User: The target is a bacterial HEPN domain-containing protein: MKNKDFEDCLKRQKLVKFTTAKKLTQKELKTAKEDLKTARESLRRGQDKWATIQAYYAMFHTARALLYSEGYREKSHYCLIVAMRAVFVEQGMLDVQLVEAFQTAKVLRENADYENEFSRASARELVDKAGKFLASAQEILGNLHEWSE

The starting design is a 72-residue minibinder: QRRANSPAARALRQFYRNRYVDRYGEEFLADDGSGDSLAELIDFLDYNLDLVDPPFAGFSDEDIDEYLRLMQ

The predicted pose of the binder on its target:
Amino acid sequence: MKNKDFEDCLKRQKLVKFTTAKKLTQKELKTAKEDLKTARESLRRGQDKWATIQAYYAMFHTARALLYSEGYREKSHYCLIVAMRAVFVEQGMLDVQLVEAFQTAKVLRENADYENEFSRASARELVDKAGKFLASAQEILGNLHEWSE
Amino acid sequence: QRRANSPAARALRQFYRNRYVDRYGEEFLADDGSGDSLAELIDFLDYNLDLVDPPFAGFSDEDIDEYLRLMQ
Repeated sequence: MKNKDFEDCLKRQKLVKFTTAKKLTQKELKTAKEDLKTARESLRRGQDKWATIQAYYAMFHTARALLYSEGYREKSHYCLIVAMRAVFVEQGMLDVQLVEAFQTAKVLRENADYENEFSRASARELVDKAGKFLASAQEILGNLHEWSE
Repeated sequence: QRRANSPAARALRQFYRNRYVDRYGEEFLADDGSGDSLAELIDFLDYNLDLVDPPFAGFSDEDIDEYLRLMQ
């Protein structure tokens, strides 16, 4: 199946092959785990806006771990999302709702001036989705490691 | 531009810059240290730092300081 947006990202060099990216995969997972832990702590302390922002970064580093494991580097956030859809969601490996949550978190982070958009329910949902995204990525990467060994 | 002058905003930017340089810098410069490798690192750092500045534009210095404390 050909994804037009994915091919456009490659053509415009906003997704580039970069074999050094594979060395960064575990560093991205470590960063994602750290940000998720911090997000959960922020939720527990009632800091809904911080939890939302920290959940965004947890999902961002999770998505990059997946992309870097394929030997690619993104040069735009849009093309990171396109890659998640084309390489993982469309191949049945990643739940599209996790990518949608990642996009929601990005929008909320970019619109931090909207204090009423940082609800407890929204923050809790995004932190939950960040945990699921990280767990799914670890499973995907564990399968790839087992396969290549 | 107010963000560039605030001590809290500078601390926030420095936290993320340090994180990115610490975690990624050596991997980009592992080969012969060519300008292409340094240029790629600079591009990567700039991209990552661009993701920091807009989200915190509306937060007070105290809010940013609390965020940074939570990130430690």

How does it sit?

Model: All structures and outcomes here are computed, not measured. The binder's first helix lies along target L24, K27, E28, T31, E34 and D35. Its second reaches target R64, R73 to S76, and R109. A loop and the third helix cover target K49, W50, I53 and Q54. Each candidate is compared with the reference, the best design so far.

User: Would M71S hurt the binder's grip?

Model: Yes, predicted binding weakens. In the third helix, M71 rests against target Q54, which the short serine only grazes. Binder Y67 also loses target I53, suggesting that methionine's length supports the nearby packing.

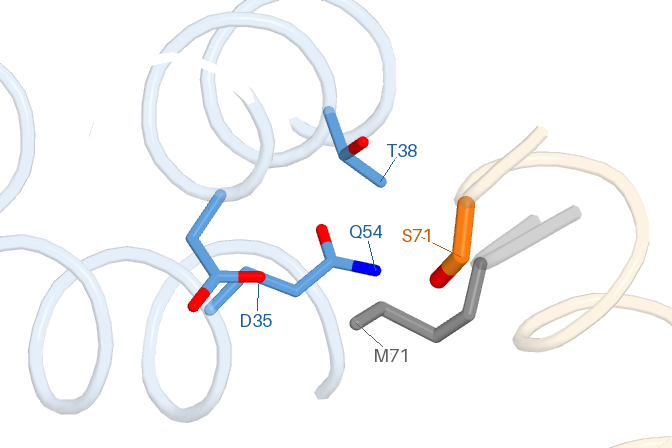
M71S near target D35, T38 and Q54, with the old side chain gray, the new one orange and target residues blue. These views use one predicted model apiece and draw its polar contacts as dashes; a bond that most other predictions lack is treated as absent in the text.

User: How does Y67A compare with the reference?

Model: It falls far short in predicted affinity. Y67, also in the third helix, covers target W50, I53 and Q54, and with alanine no reliable pose emerges. A methyl group probably leaves too much of that largely nonpolar patch bare.

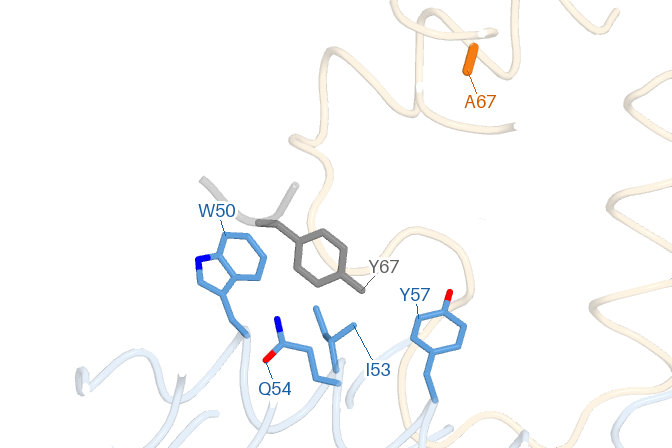
Y67A laid onto the earlier pose, with target W50, I53, Q54 and Y57.

User: Explain whether F56P gains or loses affinity.

Model: It loses predicted affinity. F56 ends the second helix against target I53, whereas proline merely brushes target T38. The binder shifts, and its Y16, R19 and F44 lose packing despite new contacts elsewhere. The ring may help hold the binder in register.

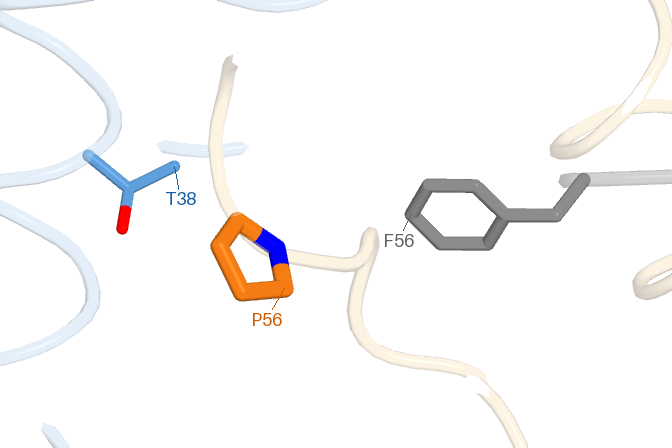
F56P near target T38, with the old binder laid onto the new pose.

User: Is binding better after R23V, or not?

Model: No, it is predicted to be far worse. From the first helix, R23 hydrogen-bonds to target T31 and the K27 backbone, and forms a salt bridge with target E34. Valine's side chain can supply none of these, and its pose is uncertain.

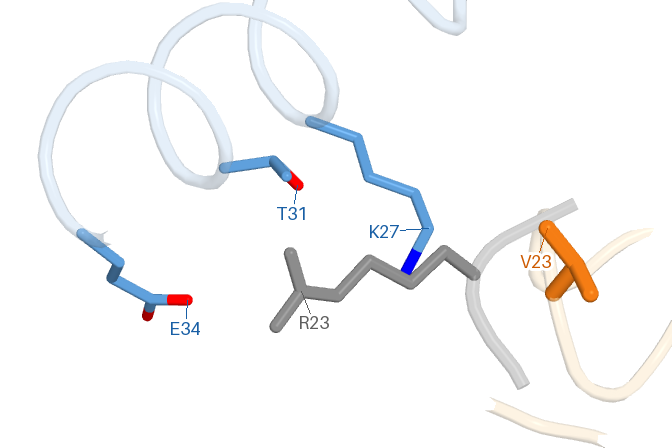
R23V with target K27, T31 and E34.

User: Is F44W worse at binding than the reference?

Model: No, it is predicted to be better, and becomes the reference. In the second helix, F44 lies against target R64 and R73. Tryptophan gives up R64, keeps R73 and hydrogen-bonds to target Y68, plausibly through the ring NH that phenylalanine lacks. Binder Y24 and F28 also gain contacts.

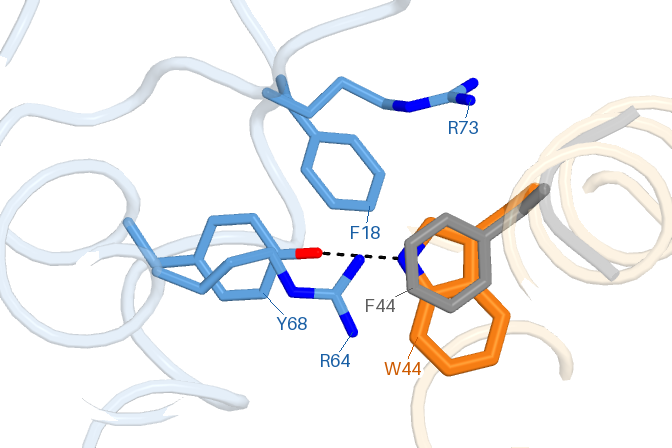
F44W with target F18, R64, Y68 and R73.

User: Weaker or stronger: the binder with A30P?

Model: Much weaker in the prediction, with no dependable pose. Binder A30 has no lasting target contact, so the cause may be structural: proline lacks a backbone NH and could distort the first helix.

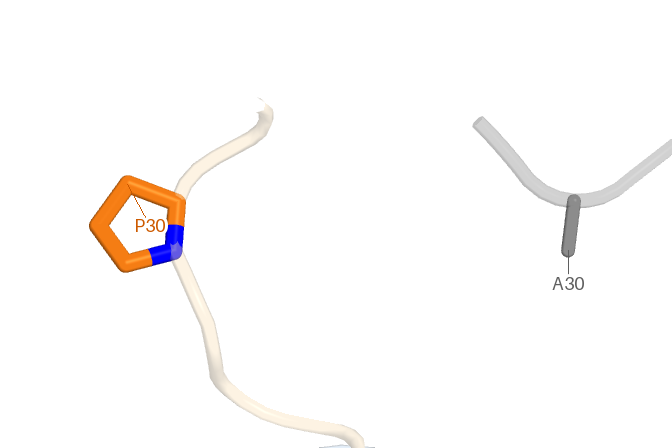
A30P laid onto the earlier pose, with no target residue close enough to draw.

User: Would D63E hurt the grip?

Model: Yes, predicted binding drops sharply. Both acids, in the third helix, form a salt bridge with target K49 and touch target W50. Binder E40 loses target F18 and binder M71 gains target T38, but the contacts don't explain so large a drop.

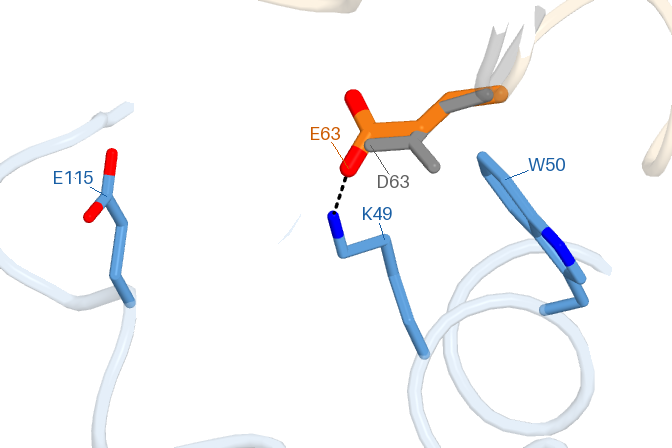
D63E with target K49, W50 and E115.

User: How does the candidate with W44F, N48S and I64L compare?

Model: It falls short of the reference in predicted affinity. Binder F44 returns to target R64, losing the Y68 hydrogen bond and R73 packing. Serine keeps asparagine's bond to target R64, and neither residue at binder position 64 makes steady contact. Losing tryptophan is a plausible cause, though the other replacements may contribute.

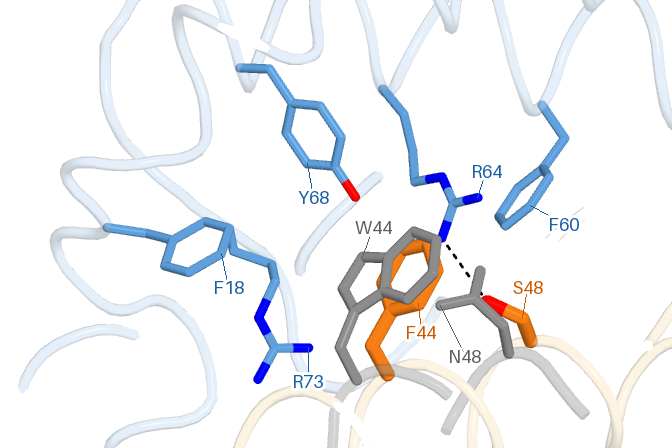
W44F and N48S with target F18, F60, R64, Y68 and R73.

User: Does combining L29F, P55V and D63E gain or lose affinity?

Model: It gains predicted affinity, and all three carry forward in the new reference. Where binder P55 touched only target R109, valine nestles against target I53, Y56 and Y57 and makes a backbone hydrogen bond with R109. Binder E63 keeps the K49 salt bridge but leaves target W50, while position 29 stays off the interface. Valine's nonpolar packing is an attractive explanation, especially as D63E alone fares badly, but no candidate isolates it.

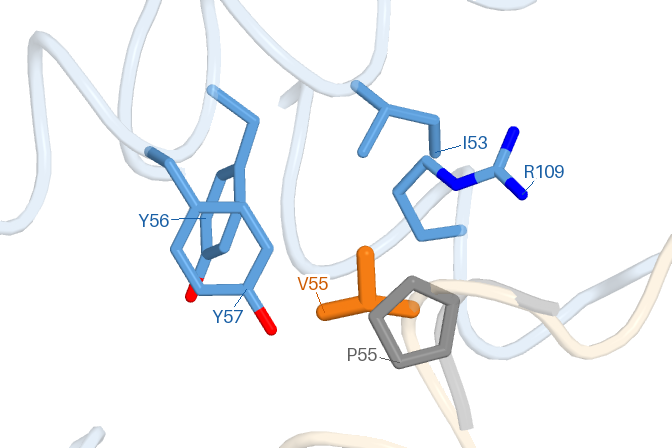
P55V with target I53, Y56, Y57 and R109.

User: Is binding better after Y16L?

Model: No, it is predicted to be much worse. Y16, in the first helix, leans on target Y57, and leucine yields no trustworthy pose. That contact may need the reach and flat face of an aromatic ring.

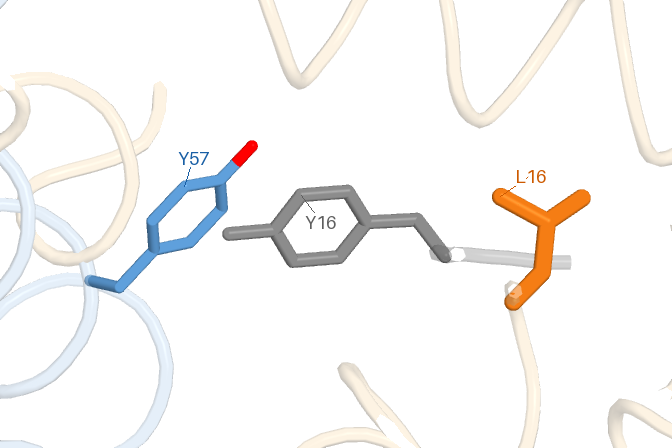
Y16L laid onto the earlier pose, with target Y57.

User: Is G58S worse than the reference?

Model: No, predicted binding is comparable, and the reference stays. This loop glycine skims target K49, R109 and A112. Serine touches A112 and adds a backbone hydrogen bond with K49, while binder V55 loses its bond to R109, perhaps an even trade.

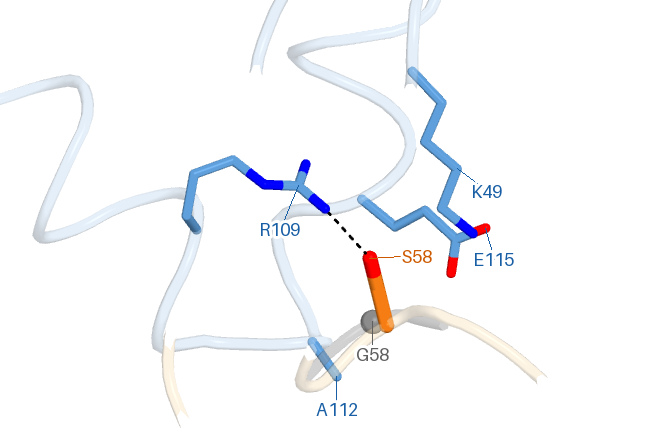
G58S with target K49, R109, A112 and E115.

User: Weaker or stronger: R23Y with E27N and L51F?

Model: Far weaker, as modelled. Binder Y23 still engages target K27 but loses T31 and E34. Binder N27 gives up glutamate's salt bridge with target K27 and its packing. In the second helix, F51 keeps target F60 and trades H77 for Y56. The two lost salt bridges may matter, though blame cannot be divided.

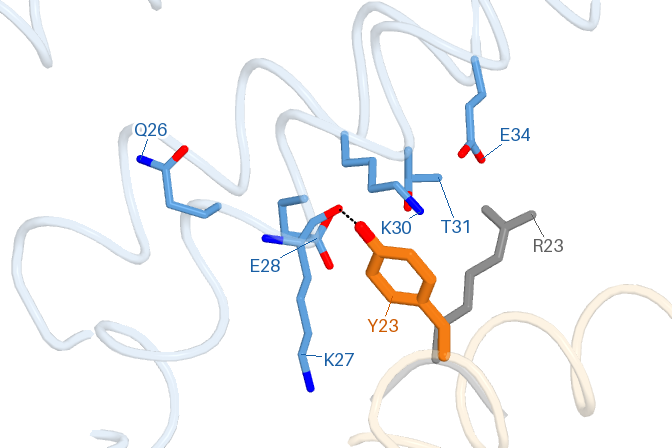
R23Y with target Q26, K27, E28, K30, T31 and E34.

User: Would R23N, Y24F and L51F together hurt the grip?

Model: Yes, predicted binding weakens greatly. Binder N23 retains only the backbone bond to target K27. Lacking a hydroxyl, binder F24 still lies against target L24 and E28 but loses the hydrogen bonds to E28 and T31. Binder F51 keeps leucine's partners, which points tentatively to the first helix's depleted polar network.

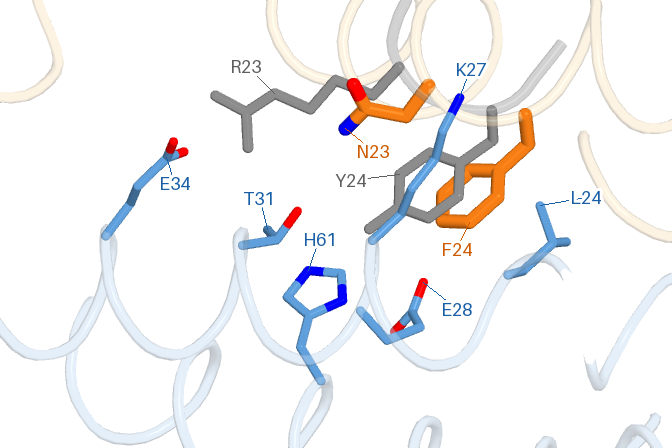
Y24F and R23N with target L24, K27, E28, T31, E34 and H61.

User: How does the candidate with Y24E, A57H and E63D compare?

Model: Its predicted affinity falls short of the reference. Binder E24 holds none of tyrosine's contacts, possibly repelled by target E28, and neighbouring R23 loses its bonds too. In the loop, H57 drops alanine's faint contact with target R109 and A112. Binder D63 trades target K49 for W50. Any of these could contribute.

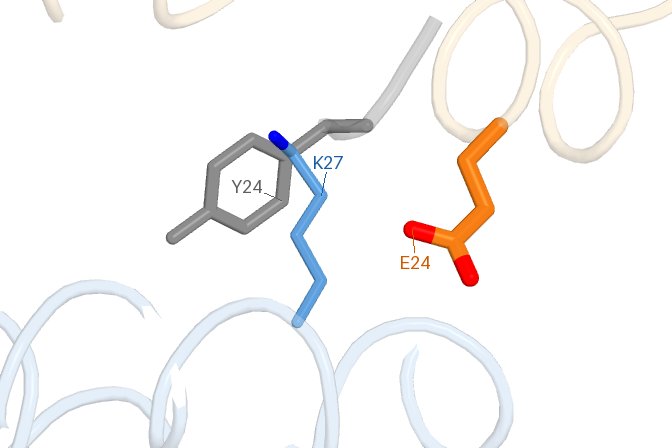
Y24E near target K27, with the old binder laid onto the new pose.

User: Explain whether E27I, Y47R and E63D together gain or lose affinity.

Model: They lose predicted affinity. Binder I27 keeps target L24 but cannot form the K27 salt bridge. In the second helix, Y47 lies along target E74, K75 and S76, hydrogen-bonding to E74 and the H77 backbone. Arginine hardly reaches target R73 and K75, whose like charges may repel it. Binder D63 pairs with target K49 and touches W50. The separate effects remain unresolved.

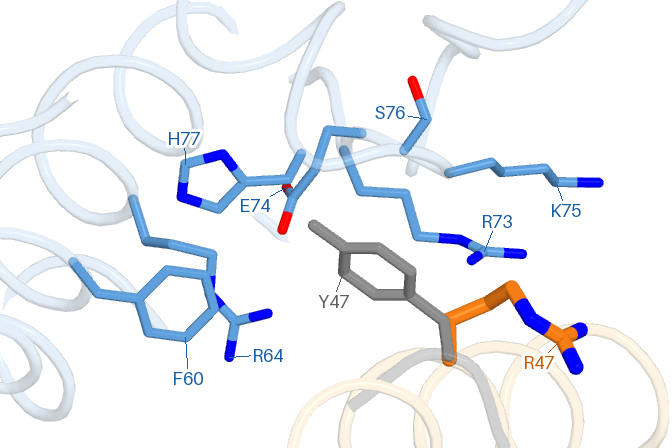
Y47R with target F60, R64 and R73 through H77.

User: Is binding better after R19K?

Model: No, it is predicted to be worse. Both residues form a salt bridge from the first helix to target D35, so the contacts offer no clear reason. Arginine's broader charged group may fit better.

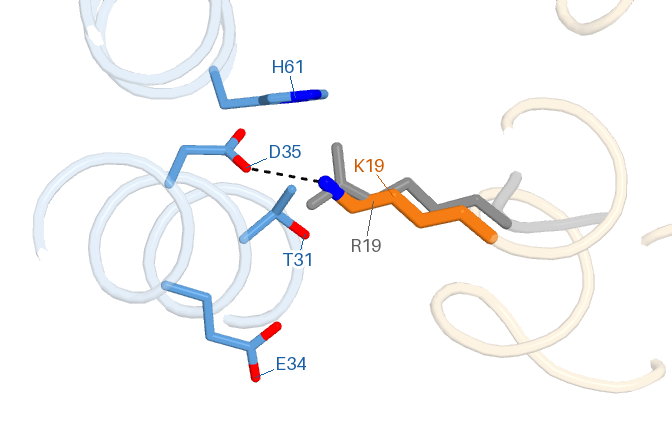
R19K with target T31, E34, D35 and H61.

User: Is R23L worse than the reference?

Model: Yes, predicted binding is worse. Leucine rests on target K27 but loses all of arginine's polar bonds, and binder Y24 also loses its bond to target T31. Every replacement tried here lacks the positive charge, suggesting that pairing with target E34 matters.

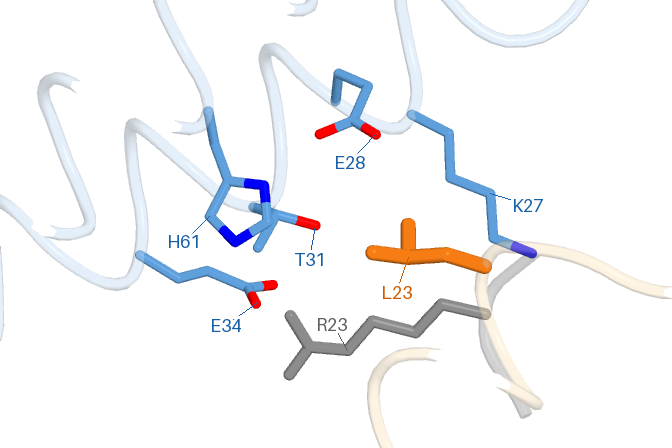
R23L with target K27, E28, T31, E34 and H61.

User: Which design is best overall?

Model: The one carrying L29F, F44W, P55V and D63E, which has a confidently modelled interface and far better predicted binding than the start: QRRANSPAARALRQFYRNRYVDRYGEEFFADDGSGDSLAELIDWLDYNLDLVDPVFAGFSDEEIDEYLRLMQ

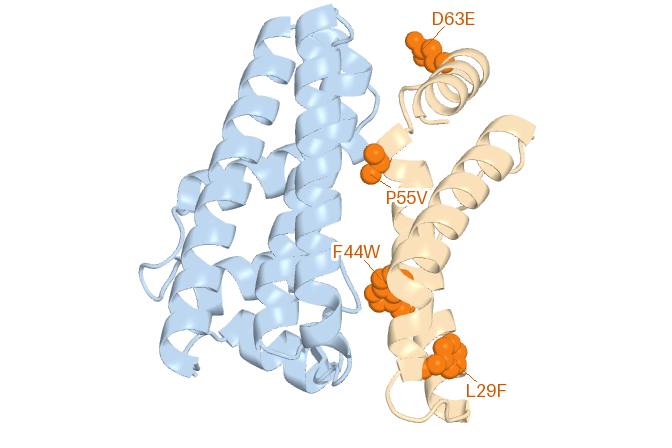
The final complex, target pale blue and binder pale orange, with side chains that differ from the start as orange spheres.

User: What does this target want from a binder?

Model: The predictions favor aromatic and nonpolar cover beside a precise polar network. Single replacements support binder Y16 against target Y57, F56 against I53, Y67 against W50, and tryptophan at 44 beside target Y68 and R73. They also favor arginines at binder positions 19 and 23, facing target D35 and E34, and methionine over serine at 71.

Combined replacements suggest, less firmly, keeping binder Y24 for target E28 and T31, E27 for K27, Y47 for E74, and V55 for the pocket of target I53, Y56 and Y57. An acid at binder position 63 pairs with target K49, but the preferred length may depend on context. The loop tolerates serine at 58.

The predictions argue against shrinking the aromatic anchors, removing charged partners, swapping R19 for lysine, and placing proline at binder position 30 or 56.